Designing a minibinder for mitochondrial glutaredoxin-2

The binder covers a patch of glutaredoxin-2 where loops meet helices, with aromatic and other nonpolar side chains lying among charged and polar ones. All structures and outcomes here are computed predictions, and none is a laboratory measurement.

Target sequence: MGSQESLKKARTLIESEISKNKVQVFSKTYCPYCKMAKDALKAAGIDYNVMELDNRSDGSAIQDVLKEMTGARSVPRVFINGKCIGGGSETKALQVQGKLVQMVNAS

Starting binder, 90 residues: QSEPPLTAAEMRAYVRRILAEDPPEERALFERLSREATRRLGRTVIVNWYDPDDRIWYGVIEAPDGTFPLVPVRAPGGPDRAVEAFARAV

The predicted pose of the binder on its target:
Amino acid sequence: MGSQESLKKARTLIESEISKNKVQVFSKTYCPYCKMAKDALKAAGIDYNVMELDNRSDGSAIQDVLKEMTGARSVPRVFINGKCIGGGSETKALQVQGKLVQMVNAS
Amino acid sequence: QSEPPLTAAEMRAYVRRILAEDPPEERALFERLSREATRRLGRTVIVNWYDPDDRIWYGVIEAPDGTFPLVPVRAPGGPDRAVEAFARAV
């Protein structure tokens, strides 16, 4: 029911968000791993845009496309300069290593 | 590079801080399910979220060396089957 059309719309939306936002987080509001990613970005002083998929009717379609694009459906999915860096654990690891700011500034 | 693991006390403190924004009802449920899963598996399980859209329980499980990786265990299952879901995921 709108599967192919819904996936095309979701892909366009994802590509637009990751293109126009230096840091883009696809998230769900009560996910502790999404909070881990957000906290790591805040601790590094990095501004980010958030799309909360549990507040959207197309959230599942967005996750399906994220799986195709990145290999993982799970939230969070974190993009810096249009490139997926992973989820909450990966973002936290980069923050602990002091590498997030240089990744953001690399473009 | 993998994240360094945490002690049980460090992991409990971290999860408690993250979950402080959750409704108290959900915190109480997750604490009860954590106790039940810990009893069933014989090692510490901290249940911290259920994704109803994907029908996946999220938590962390004590590694054999007594530490907790930050990478979650993702345990598919119904909302009433948390302990069974974690038992299958290990």

The patch centers on the target's Y30, C31, P32 and Y33, with its K28, K35, M36, R73 and S89 among the surrounding residues. Each mutant is built from the best design so far, the incumbent, and compared with it. Residues belong to the binder unless identified as the target's.

1. The mutant carries two loop replacements, D53->N and V71->I. D53 forms a salt bridge with target K28, while V71 only grazes target S89. Predicted binding is weaker than the incumbent's. The mutant cannot be placed reliably on the target, so its contacts are unknown. Asparagine keeps aspartate's shape without its charge, which may matter, but the two replacements cannot be separated.

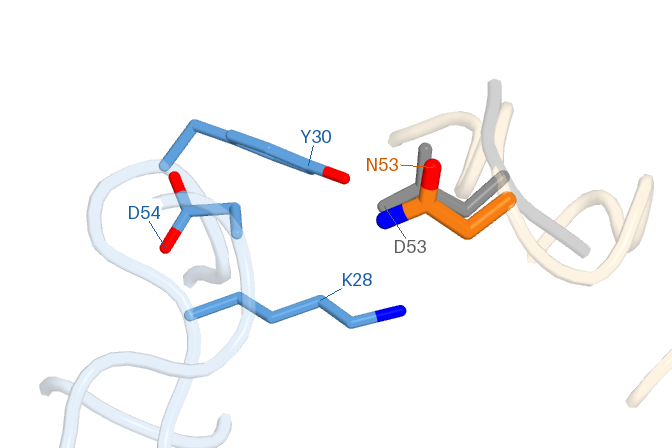
D53->N near target K28, Y30 and D54, with the old side chain gray, the new one orange and target residues blue. These views use one predicted model apiece and draw its polar contacts as dashes; the discussion ignores those that don't recur across predictions.

2. Consider E21->A, in the first helix, where the glutamate makes a salt bridge with target K35. The predicted affinity is lowered, and no dependable pose emerges. Alanine has neither the reach nor the charge to pair with lysine, a likely reason for the loss.

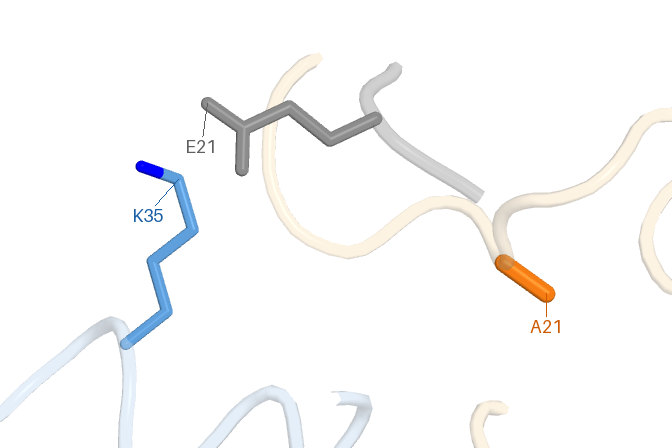
E21->A laid onto the incumbent's pose, beside target K35.

3. D54->H comes with R74->H. In its loop, D54 hydrogen-bonds to target Q63 and pairs with target R73; R74, in the third strand, brushes target S74. This mutant seems, in the prediction, to bind less strongly than the incumbent, and its placement is uncertain. Histidine cannot supply a negative charge for the target's arginine, though either replacement could be responsible.

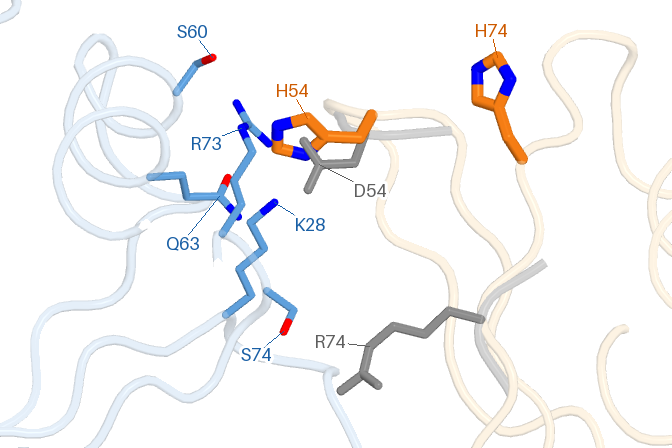
D54->H and R74->H laid onto the incumbent's pose, near target K28, Q63, R73 and S74.

4. This mutant combines I18->R and D54->T. I18, in the first helix, rests against target P32 and K35, and D54 has its links to target Q63 and R73. The pair is expected to worsen binding, and no clear arrangement is found. Arginine would bring positive charge near a lysine, while threonine gives up a salt bridge. Both are plausible costs.

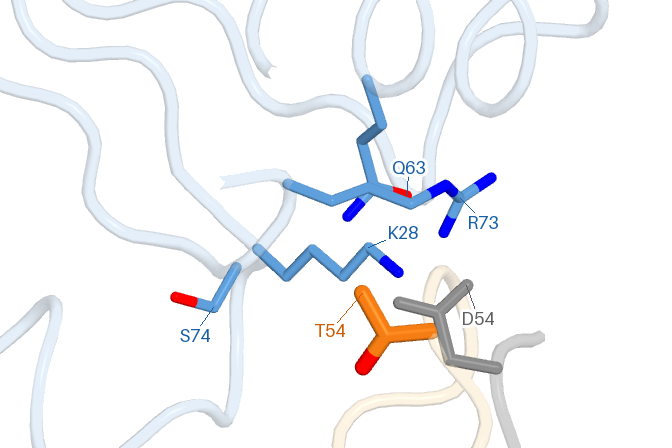
D54->T laid onto the incumbent's pose, near target K28, Q63, R73 and S74.

5. V60->A shortens a side chain in the second strand that lightly touches target Y33. Here the computed verdict is poorer binding, with no reliable pose. So light a contact hardly explains this. Valine suits strands better than alanine does, so the binder's own fold may suffer.

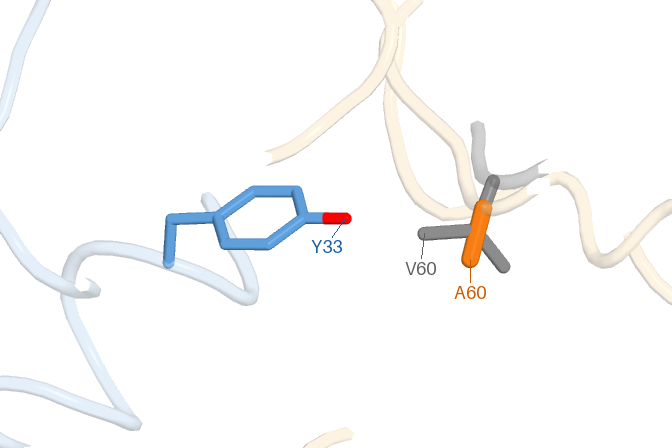
V60->A beside target Y33.

6. I18->M stands alone, replacing the isoleucine that lies against target P32 and K35. Predicted binding is stronger than the incumbent's, and this mutant takes its place. Methionine keeps the contact with target P32 but not K35, and R17 loses a salt bridge to target D39. The contacts do not account for the gain; perhaps a flexible, unbranched chain settles more easily against the proline.

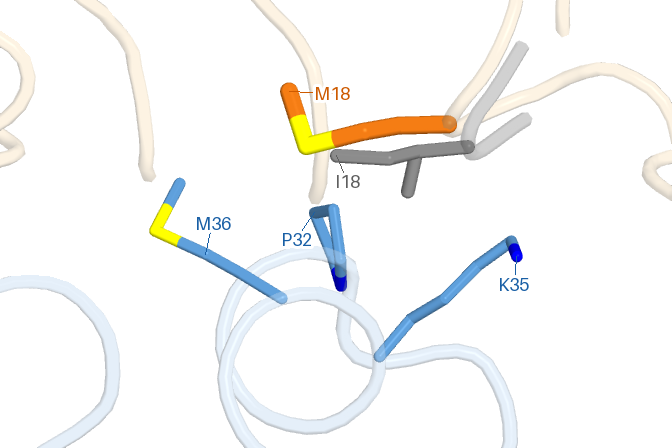
I18->M with target P32, K35 and M36.

7. Consider G59->E, in the second strand, where glycine just reaches target Y33. The modelled affinity falls sharply, and the complex has no trustworthy pose. A position holding glycine may have no room for a long, charged side chain, whether against the target or within the binder.

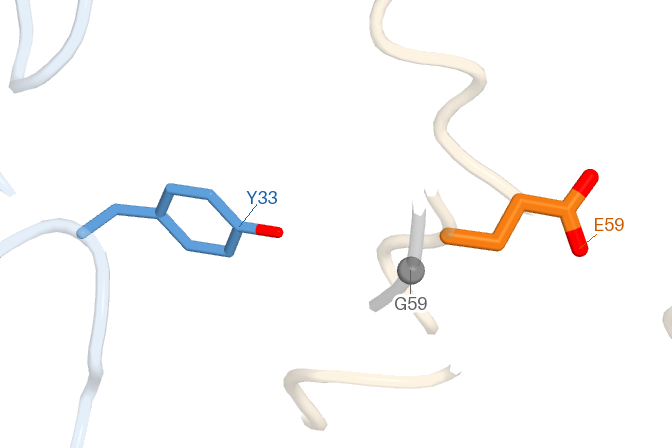
G59->E laid onto the incumbent's pose, beside target Y33.

8. N48->I and W49->E alter neighbors in the first strand. N48 lies against target P32 and Y33 and hydrogen-bonds to the latter; W49 spreads over target K28, Y30, C31, P32 and V75. The mutant is predicted to bind far less strongly, with its position unresolved. Isoleucine's side chain cannot hydrogen-bond, and glutamate is a poor substitute for a broad aromatic ring. Their shares of the loss are unknown.

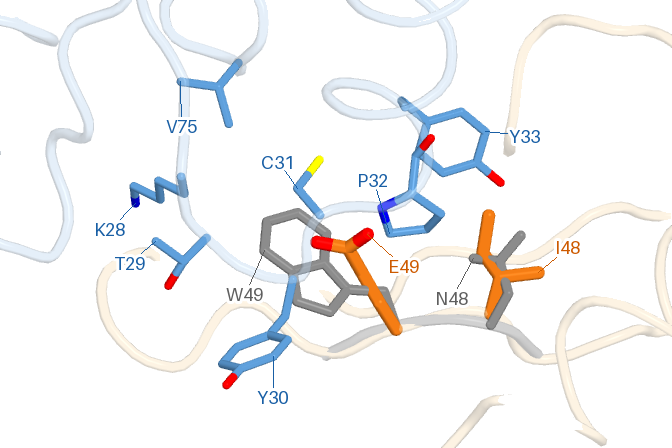
N48->I and W49->E laid onto the incumbent's pose, near target K28, Y30, C31, P32, Y33 and V75.

9. M18->F replaces the methionine resting on target P32. With phenylalanine in place, the binder is expected to bind much worse, and it finds no convincing pose. Isoleucine and methionine are both accommodated here, so nonpolar character alone seems insufficient: the rigid ring is probably too bulky.

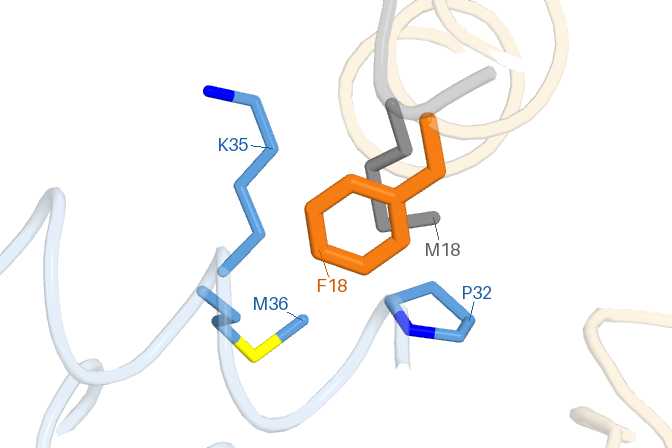
M18->F with target P32, K35 and M36.

10. L70->Q is paired with R74->Y. The loop residue L70 skims target Y33, M36 and K92, and R74 now lies against target S74. The computed result is much poorer binding, without a dependable placement. Glutamine makes a nonpolar spot polar, and tyrosine exchanges a flexible cation for a ring. Either could disturb the fit.

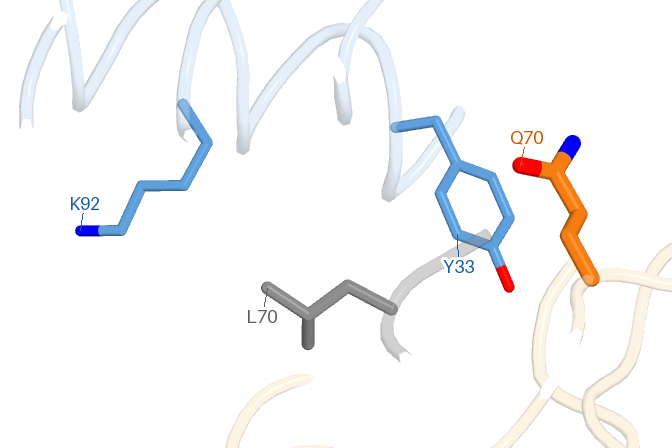
L70->Q laid onto the incumbent's pose, near target Y33 and K92.

11. D51->E lengthens a first-strand residue that both presses against target K28 and forms a salt bridge with it. Predicted binding is far weaker than the incumbent's, and the pose is uncertain. Since the charge is unchanged, the likely problem is geometry: one extra methylene may put the carboxylate in the wrong place.

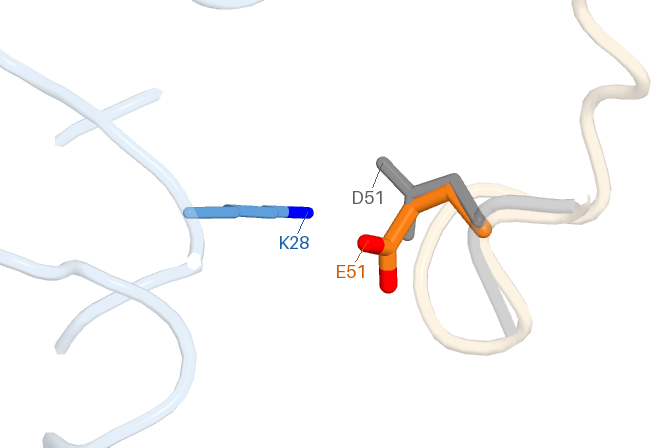
D51->E laid onto the incumbent's pose, beside target K28.

12. Consider Y14->A, which removes a ring in the first helix that leans on target M36. The predicted affinity is greatly lowered, and no firm pose is obtained. Aromatic rings fit well against methionine, and alanine probably leaves a gap at the interface or inside the binder.

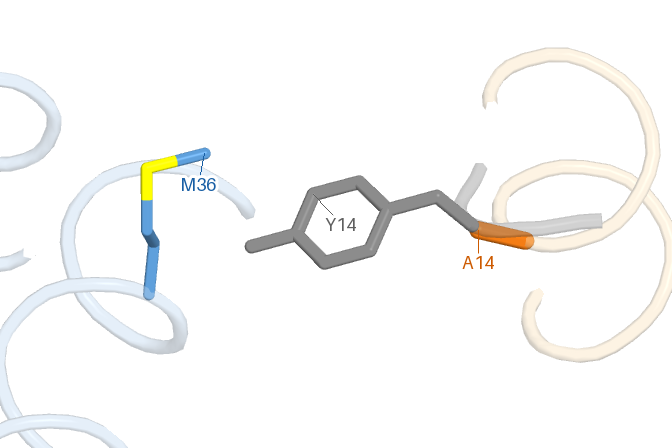
Y14->A laid onto the incumbent's pose, beside target M36.

13. D22->S and V71->E change two loops. D22 grazes target Y30, and V71 grazes target S89. The mutant is predicted to bind far more strongly, and it becomes the incumbent, carrying both replacements along with M18. S22 makes no lasting target contact. E71 hydrogen-bonds to target S89, despite the nearby negative charge of target E90, and V60 now rests on target Y33. The new bond, which neither valine nor isoleucine could make, may help, but neither replacement is tested alone.

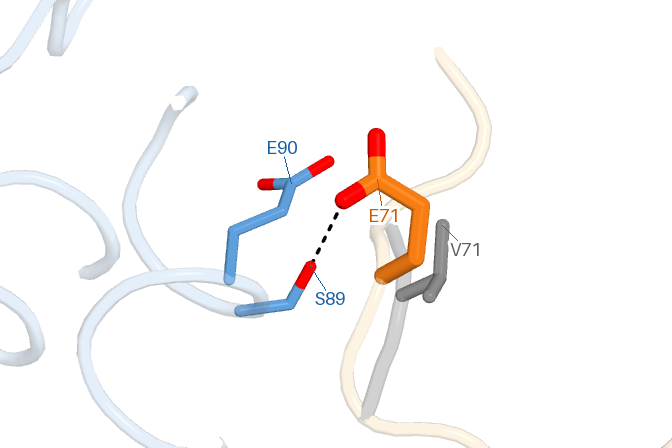
V71->E with target S89 and E90.

14. L6->N and P23->G both fall in loops. L6 brushes target K92 and V96, while P23 has no consistent target contact. The mutant is expected to bind much worse. Neither new residue holds on to the target, but the interface shifts. L19 gains contact with target P32, L70 with target S89, and R74 hydrogen-bonds to target S74. Meanwhile E21 loses its bridge to target K35, N48 its contact with target P32, and W49 its contact with target K28. Looser loops may be unsettling the central contacts.

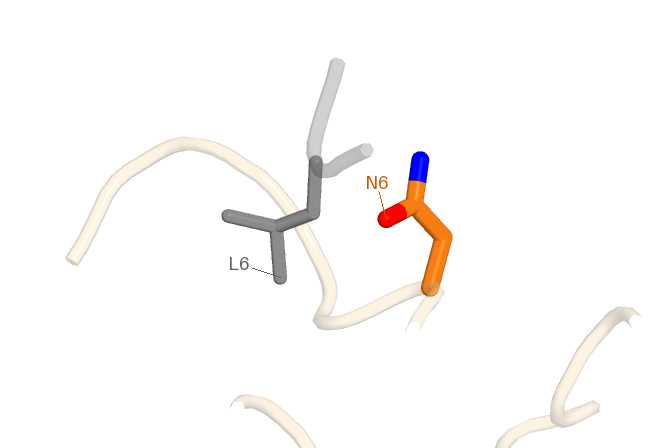
L6->N with the old binder laid onto the new pose and no target residue close enough to draw.

15. S22->L replaces a loop serine that stays clear of the target. The computed outcome is much poorer binding. Leucine makes no regular contact either, although E21 now leans on target K35, and L70 on target S89 and K92. These added contacts do not explain the loss. Serine may suit the shape of this loop better than a large nonpolar residue does.

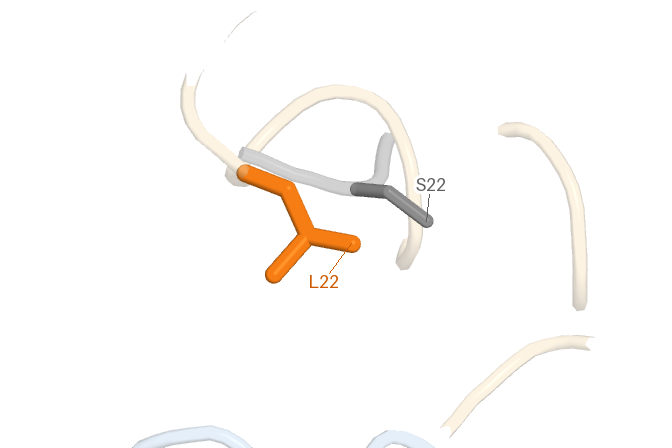
S22->L, with no target residue close enough to draw.

16. D53->P replaces the loop aspartate paired with target K28. Predicted binding is far weaker than the incumbent's. Proline keeps no steady contact with the target, so the salt bridge is gone. Together with the mutant containing D53->N, this suggests that the charge matters, though proline may also distort the loop.

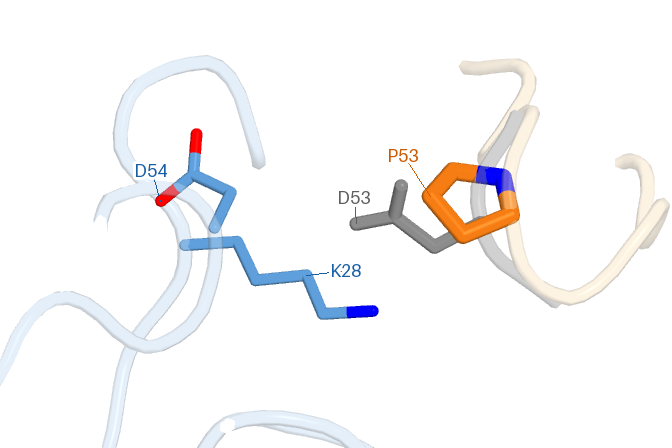
D53->P near target K28 and D54.

17. Consider Y58->F, which takes the hydroxyl from a second-strand tyrosine lying against target Y33. The modelled affinity drops greatly. Phenylalanine still lies against target Y33, so the contacts leave the result unexplained. The hydroxyl may support the binder's own structure or its interaction with water.

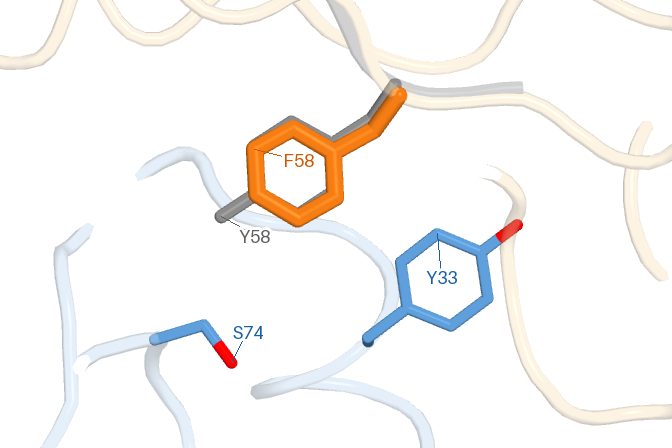
Y58->F with target Y33 and S74.

The best design overall is mutant 13, which carries I18->M, D22->S and V71->E. It is predicted to bind far better than the starting design, with a confidently modelled interface.

Final sequence: QSEPPLTAAEMRAYVRRMLAESPPEERALFERLSREATRRLGRTVIVNWYDPDDRIWYGVIEAPDGTFPLEPVRAPGGPDRAVEAFARAV

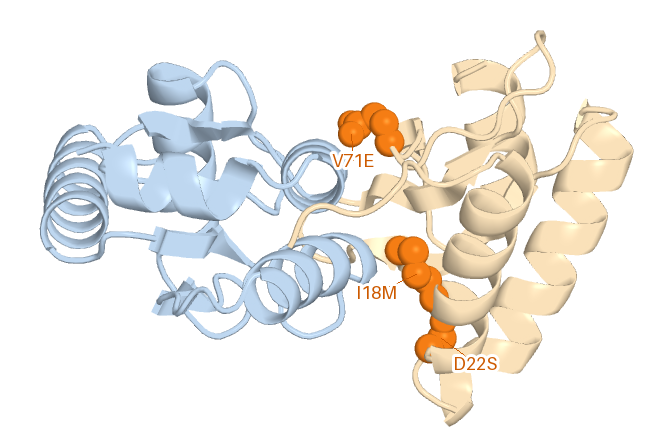
The final complex, with the target pale blue, the binder pale orange and side chains that differ from the start as orange spheres.

What does this target want? The predictions favor close packing around its P32, Y33 and M36. The binder supplies aromatic rings at Y14, W49 and Y58, a hydrogen bond from N48, and nonpolar support from V60, L70 and P72. Position 18 does best with flexible methionine, which in the final design reaches all three of those target residues.

Around this center, the predictions favor acidic side chains facing the target's positive charges: E21 for target K35, and D51, D53 and D54 for target K28, with D54 also engaging target R73 and Q63. A glutamate at 71, bonded to target S89, and a small polar serine at 22 are favored as a pair.

The changes to avoid, as predicted, are removing those acids, lengthening D51, shrinking Y14 or V60, dropping the hydroxyl of Y58, and placing phenylalanine at 18, leucine at 22 or glutamate at 59. Evidence for N48, W49, D54 and L70 comes only from double replacements and is less certain.